Scientist: A tryptophan in a surface loop marks this site on WcaF, a bacterial acetyltransferase of colanic acid biosynthesis. Our starting design is a 93-residue minibinder.

The target reads: MNEIDLSKYVNPFGAKHQAIRFIWSIVWALFASWLPRSLGSKWKRFLLRIFGAKIDATAVIYSSARIYYPANLIMEHYSCLASEVNCYNVALVKIGANSTISQGAYLCTASHDINNPLHPLVTAPIVIEDQAWVASGAFVGMGVTIRQGAVVGACAAVFRDVEPWTVVGGNPAKFIKRRVIQDA

The binder starts as: MSPEVARTRARYARERQQRRREVREMARIYFPLIRRQLRRVLEKIKRGASDEEIARELARLIALMRAFTLYVAVQMQIDEDEDEEIERLIRAQ

This is the structural model for those sequences.
């Protein structure tokens, strides 16, 4: 009989992973989340690196950003996680050079298998390539690559790769136009 | 590298070393205070103090830890400001 029965759900994470994540949530709350953005950028990068993140010295992380598991985070030069971003990086999240994840965006590397009655966790990495822009409030689903120079419009929900130098929007996100960078 | 950029980098390196020494001195002040306050919280828990009293003592511990954290964060922000100034000087040449 194929019925939903969550009483038999099995947590896929070992005790070590769960302990590290718990400690990290406390460390960030105690030592970082209350700092103003203009203060403590180097300190915040130091904390993230201690917990295994690969963060370039020019990357910016706002204090109100939430990073689930620092060891699964890579941030290249001049990348940014803005205010209230939820970086739910159960699997790897890589943020390429000169790419911005804007206020309130949600990078979600996990889901559950809805066709399995135990709803087991499923994860896949997210890659944000160089010069990309994930606008305010956008959702990026697991396994998605936002290609070089792509723009995900405000509040868009992206479940498929976005082609280079294109703008997508809506839920589900669809092509809107090509991105053209004006000469300086 | 221009001589002016080189001199500024050398000065910032010396100042950065001095700031590291000052952080160590501040740690010598804060860590005993933090340790004492932590012990106080643990003793109140062991003796069955009220939730309200434990919460007040815990808040004092958190405030001490955050005060030292803010001090360190400010010193490291100065590092950032120095790095930005060096970049600005390079671009002006």
């Amino acid at each position: 009989m194929n019925e939903i029965d969550l009483s038999k759900y099995v947590n896929p994470f070992g005790a070590k992973h769960q302990a590290i994540r718990f400690i990290w949530s406390i460390v960030w709350a105690l030592f970082a989340s209350w700092l103003p953005r203009s203060l403590g950028s180097k300190w915040k990068r130091f904390l993230l690196r201690i917990f295994g993140a690969k963060i370039d010295a020019t990357a910016v992380i706002y204090s109100s950003a939430r990073i689930y598991y620092p060891a699964n985070l890579i941030m290249e030069h001049y990348s940014c996680l803005a205010s209230e971003v939820n970086c739910y990086n159960v699997a790897l999240v890589k943020i390429g050079a000169n790419s911005t994840i804007s206020q309130g965006a949600y990078l979600c590397t996990a889901s559950h298998d809805i066709n399995n009655p135990l709803h087991p966790l499923v994860t896949a990495p997210i890659v944000i390539e160089d010069q990309a822009w994930v606008a305010s409030g956008a959702f990026v689903g697991m396994g998605v690559t936002i290609r070089q120079g792509a723009v995900v419009g405000a509040c868009a929900a992206v479940f498929r790769d976005v082609e280079p130098w294109t703008v997508v929007g809506g839920n589900p996100a669809k092509f809107i136009k090509r991105r053209v960078i004006q000469d300086a | 590298m221009s001589p002016e950029v080189a001199r500024t980098r050398a000065r910032y390196a010396r100042e950065r070393q001095q700031r590291r020494r000052e952080v160590r001195e501040m740690a010598r002040i804060y860590f005993p205070l933090i340790r004492r306050q932590l012990r106080r919280v643990l003793e109140k828990i062991k003796r069955g103090a009220s939730d309200e009293e434990i919460a007040r003592e815990l808040a004092r511990l958190i405030a001490l830890m955050r005060a030292f954290t803010l001090y360190v964060a400010v010193q490291m922000q100065i590092d950032e400001d120095e790095d930005e100034e060096i970049e600005r000087l390079i671009r002006a040449q």

Colleague: That tryptophan is the target's W34. The binder's second helix runs across it and the nonpolar L30, F31, L35 and W43, reaching the charged K42 and R45. All structures and binding effects here are model predictions, so experiments might disagree. Each step compares a swap in the binder with the parent, the best design so far.

Scientist: Does the A73V variant hold on to the target more tightly?

Colleague: Seemingly not; its predicted grip stays similar. In the second helix, A73 rests against the target's L35 and W43. Valine keeps both and reaches L39, but the binder's Q77 loses its hydrogen bond to the target's G40 backbone, and the binder's R16 and R20 move away from K42. These changes may offset each other. Alanine stays.

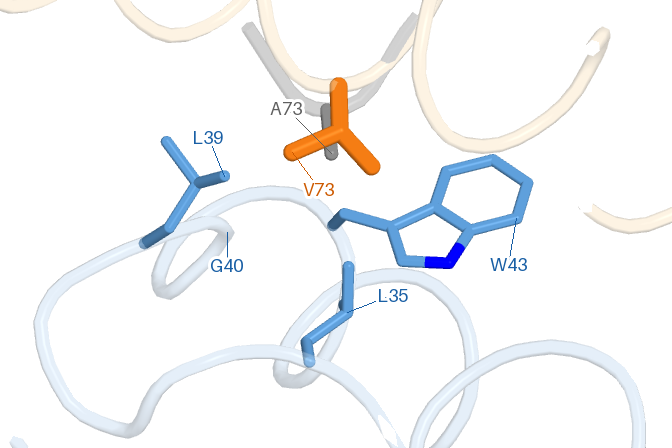
A73V beside the target's L35, L39, G40 and W43, with the old side chain gray, the new one orange and target residues blue. Throughout, dashed lines are the polar contacts of just the one model drawn; the discussion ignores those that don't recur across predictions.

Scientist: Were the binder to carry R66Y, how would it fare?

Colleague: Likely far worse than the parent. R66, in the same helix, lies against the target's W34 and hydrogen bonds to the backbone of A29 and L30. With tyrosine, no reliable bound arrangement emerges. Its rigid ring probably cannot reproduce arginine's reach and bonding, so we keep arginine.

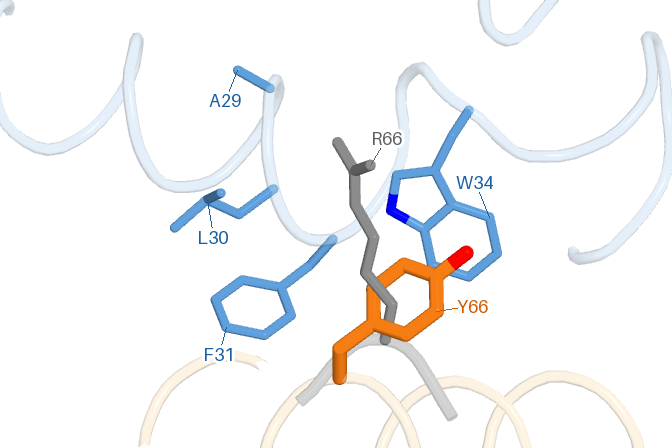
R66Y with the target's A29, L30, F31 and W34.

Scientist: Where does Q77D stand relative to the parent?

Colleague: Ahead in predicted binding, so it becomes the parent. Further along that helix, Q77 touches the target's L39 and hydrogen bonds to the G40 backbone. Aspartate sits against G40 and bonds to the backbone of both G40 and S41, where a target helix begins. Backbone NH groups at a helix start suit a short, negative side chain, which may explain the gain. Meanwhile, the binder's A73 slips off L35 and its R20 leaves K42.

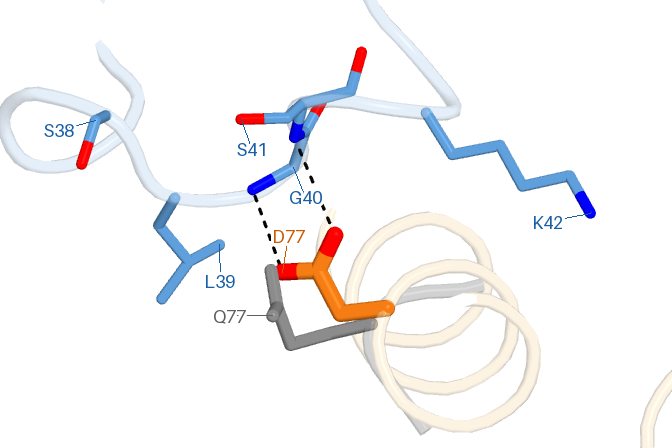
Q77D with the target's S38, L39, G40, S41 and K42.

Scientist: Is the R66I variant worth pursuing for binding?

Colleague: No, it is predicted to bind far worse, and the parent stands. Isoleucine still meets the target's W34, but cannot hydrogen bond to the A29 and L30 backbone as arginine does. That loss seems to outweigh any benefit from the binder's D79 settling against K42. The binder's R20 also returns near that lysine.

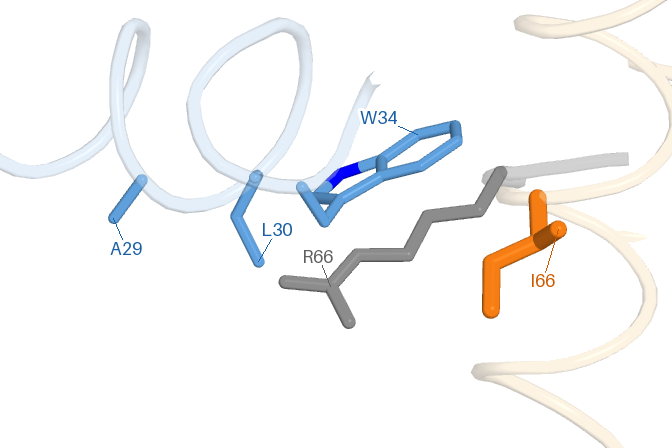
R66I with the target's A29, L30 and W34.

Scientist: Is L70F likely to make the binder stickier?

Colleague: No, likely unchanged. L70, a helical turn past R66, leans on the target's W34. Phenylalanine preserves that contact and extends to L39. There appears to be room for a larger nonpolar group, but little reward for filling it, so leucine remains.

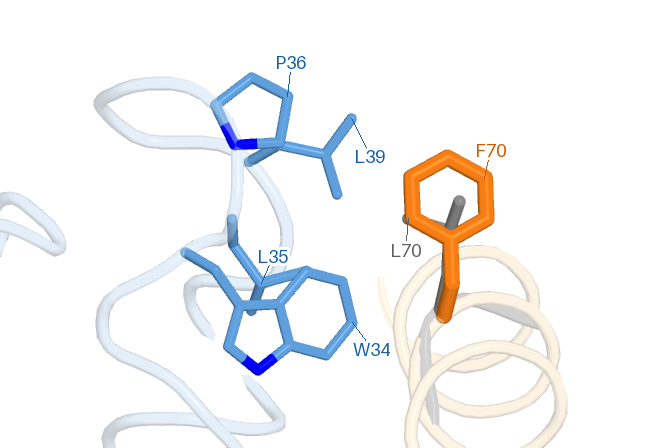
L70F with the target's W34, L35, P36 and L39.

Scientist: Does the E80D variant grip the target more tightly?

Colleague: Seemingly yes; it is predicted to bind better and becomes the parent, carrying Q77D along. At the charged end of the interface, both glutamate and aspartate form a salt bridge with the target's R45. With the shorter acid, the binder's A73 regains L35, D79 lies against K42, and R20 comes near K42. My inference is that the shorter bridge lets the helix seat more snugly.

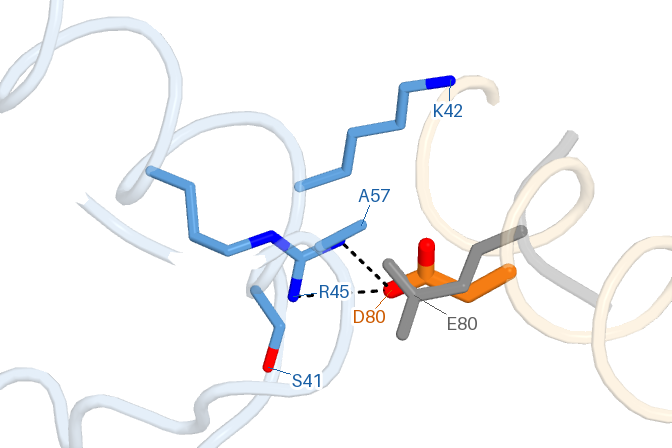
E80D with the target's S41, K42, R45 and A57.

Scientist: How would the binder fare with R66L?

Colleague: Likely far worse than the parent, so arginine stays. Leucine keeps the contact with the target's W34 but gives up the bonds to the A29 and L30 backbone, and the binder's I62 loses touch with L30. Taken with tyrosine and isoleucine, this suggests that covering the tryptophan is not enough without arginine's polar tip.

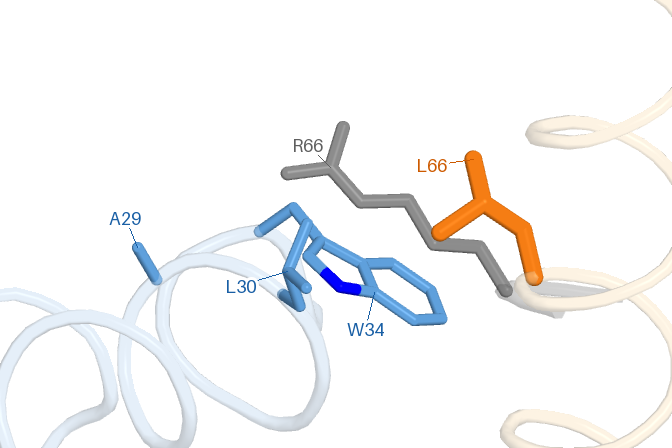
R66L with the target's A29, L30 and W34.

Scientist: Where does V72I stand against the parent?

Colleague: Level with it in predicted binding. Midway along the binding helix, V72 touches the target's W43, and isoleucine does the same. Both offer a branched, nonpolar surface to the ring, and the added carbon finds no new partner. We keep valine.

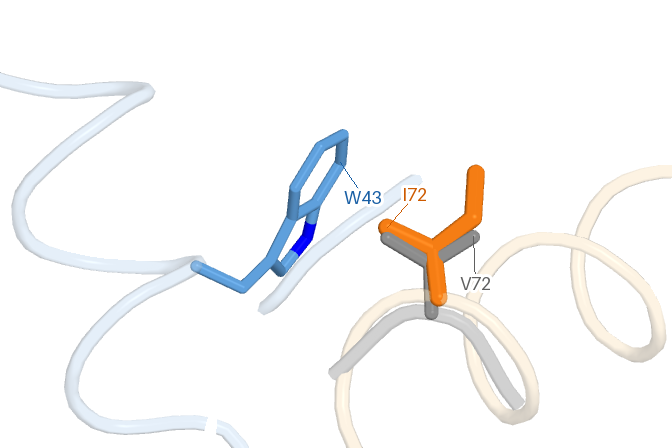
V72I with the target's W43.

Scientist: Is T69Y worth pursuing?

Colleague: No, predicted binding is far worse, and the swap is dropped. The binder's T69 nestles among the target's F31, W34 and W43. The tyrosine variant has no dependable placement on the target, so its contacts are unknown. A space bordered by those rings plausibly fits threonine but not another bulky ring.

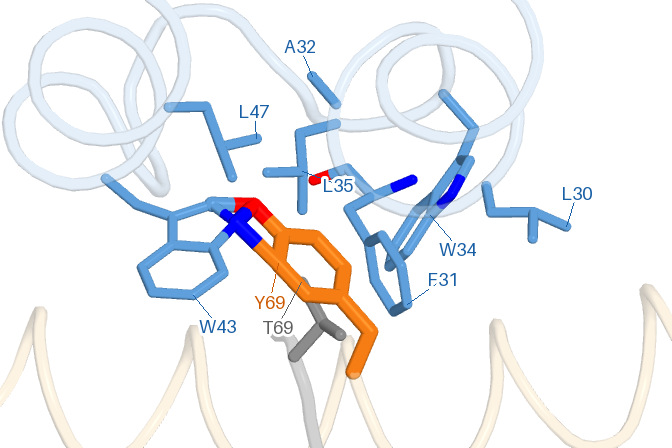
T69Y with nearby target residues, including F31, W34, L35 and W43.

Scientist: Is D80P likely to make the binder stickier?

Colleague: No, likely far less sticky. D80 pairs with the target's R45, whereas proline loses that salt bridge and only grazes K42. The binder's D79 no longer lies against K42, and R16 and R20 move away from it. Proline both removes the charge and tends to disturb helices, and this step cannot separate those effects. Aspartate stays.

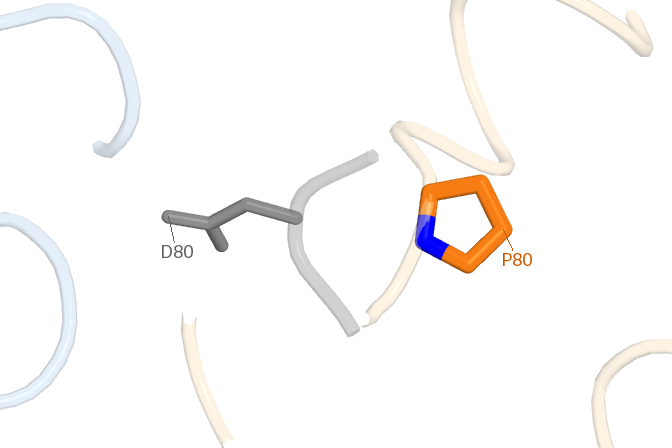
D80P, with the old binder laid onto the new pose and no target residue close enough to be drawn.

Scientist: Does the R16N variant hold on more tightly?

Colleague: Seemingly not; its predicted grip loosens. R16, in the binder's first helix, sits near the target's K42, positive beside positive. Asparagine makes no lasting target contact, and the binder's R20 also leaves K42. Separating like charges would ordinarily help, so the contacts don't explain this result. We retain arginine.

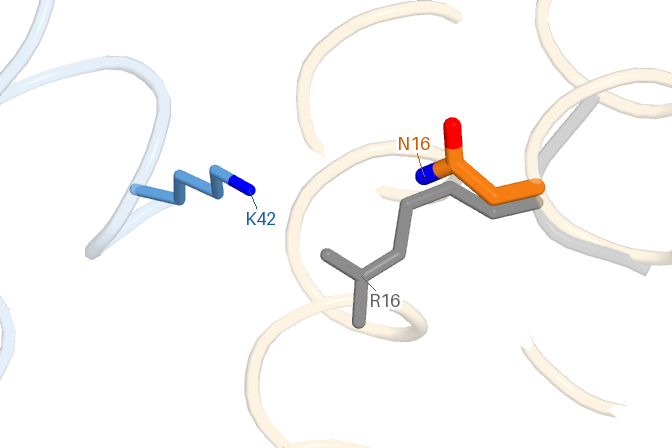
R16N with the target's K42.

Scientist: Were the binder to carry A73S, how would it do?

Colleague: Likely worse than the parent, which stays. Alanine touches the target's L35 and W43, while serine keeps only L35. Its hydroxyl is probably a poor match for these greasy surroundings, where the nonpolar valine is tolerated.

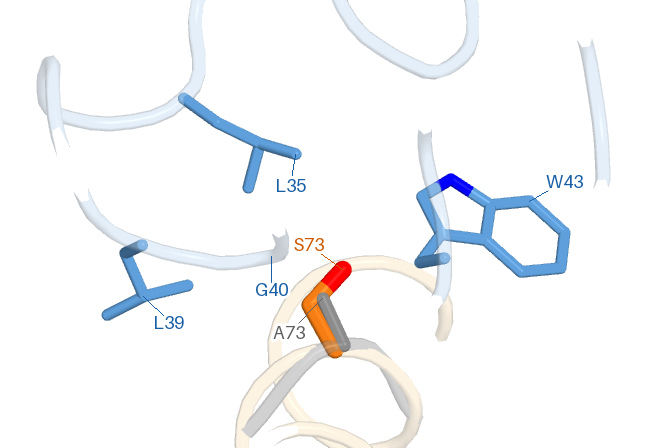
A73S with the target's L35, L39, G40 and W43.

Scientist: Where does M65K stand relative to the parent?

Colleague: Far behind in predicted binding. In the parent's second helix, M65 lies across the target's L30 and F31. With lysine, the binder finds no convincing position on the target. Both side chains are long and flexible, so the likely trouble is bringing a charge onto a nonpolar patch. Methionine remains.

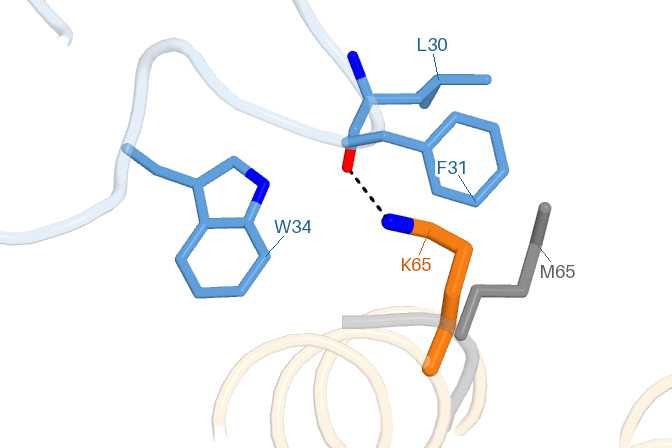
M65K with the target's L30, F31 and W34.

Scientist: Is the R16D variant worth pursuing for binding?

Colleague: No, it is predicted to bind far worse, so arginine stays. Aspartate could in principle attract the target's K42, yet it forms no stable target contact, and the binder's R20 again moves away. The contacts leave this unexplained too. Asparagine and aspartate both favor helices less than arginine does, so the cost might lie in the binder's own fold.

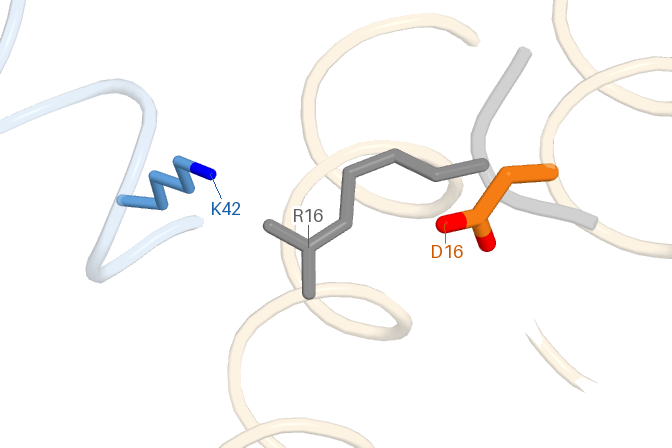
R16D with the target's K42.

Scientist: Is A73E likely to make the binder stickier?

Colleague: No, likely far less sticky, and alanine is kept. Alanine fits against the target's L35 and W43, but the glutamate variant yields no trustworthy complex. With valine tolerated and serine unfavorable, I infer that this spot prefers a compact, nonpolar group, and glutamate is both longer and charged.

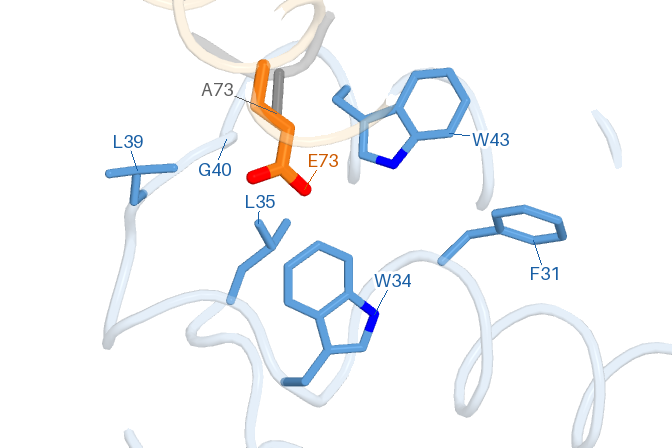
A73E, with the variant laid onto the earlier design's pose, beside target residues including W34, L35, L39 and W43.

Scientist: Which design comes out best overall?

Colleague: The one carrying Q77D/E80D. It is predicted to bind far better than the starting design, and its interface is modelled with confidence.

Its sequence is: MSPEVARTRARYARERQQRRREVREMARIYFPLIRRQLRRVLEKIKRGASDEEIARELARLIALMRAFTLYVAVQMDIDDDEDEEIERLIRAQ

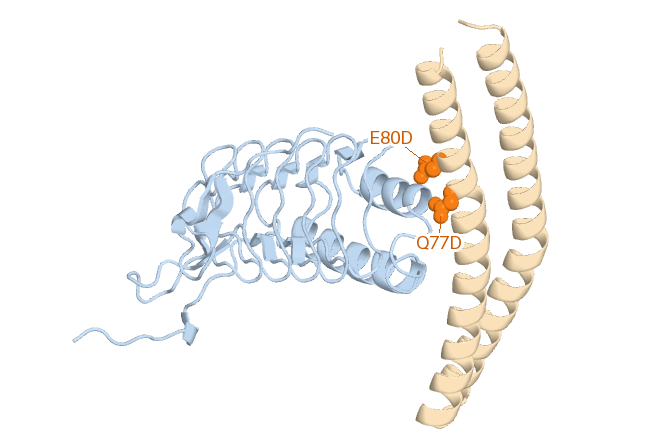
The whole final complex, with the target pale blue, the binder pale orange and the Q77D/E80D side chains as orange spheres.

Scientist: So what does this target want from a binder?

Colleague: The predictions favor a helix with a nonpolar face and an acidic end. On that face, they favor the binder's M65 over the target's L30 and F31, a compact T69 among F31, W34 and W43, and a small, nonpolar residue at 73. Arginine at 66 both covers W34 and bonds to the target's backbone. The binder's L70 and V72 tolerate somewhat larger nonpolar replacements without predicted gain, while I62 and M76 add contacts that no step tests.

At the acidic end, the predictions favor aspartate at 77 for the target's G40 and S41 backbone and aspartate at 80 for R45, with the untested D79 pairing with K42. They disfavor ring or greasy replacements at 66, bulk at 69, charge at 65, polar groups at 73 and proline at 80. They also favor keeping the binder's R16 over asparagine or aspartate, despite the like charge beside it.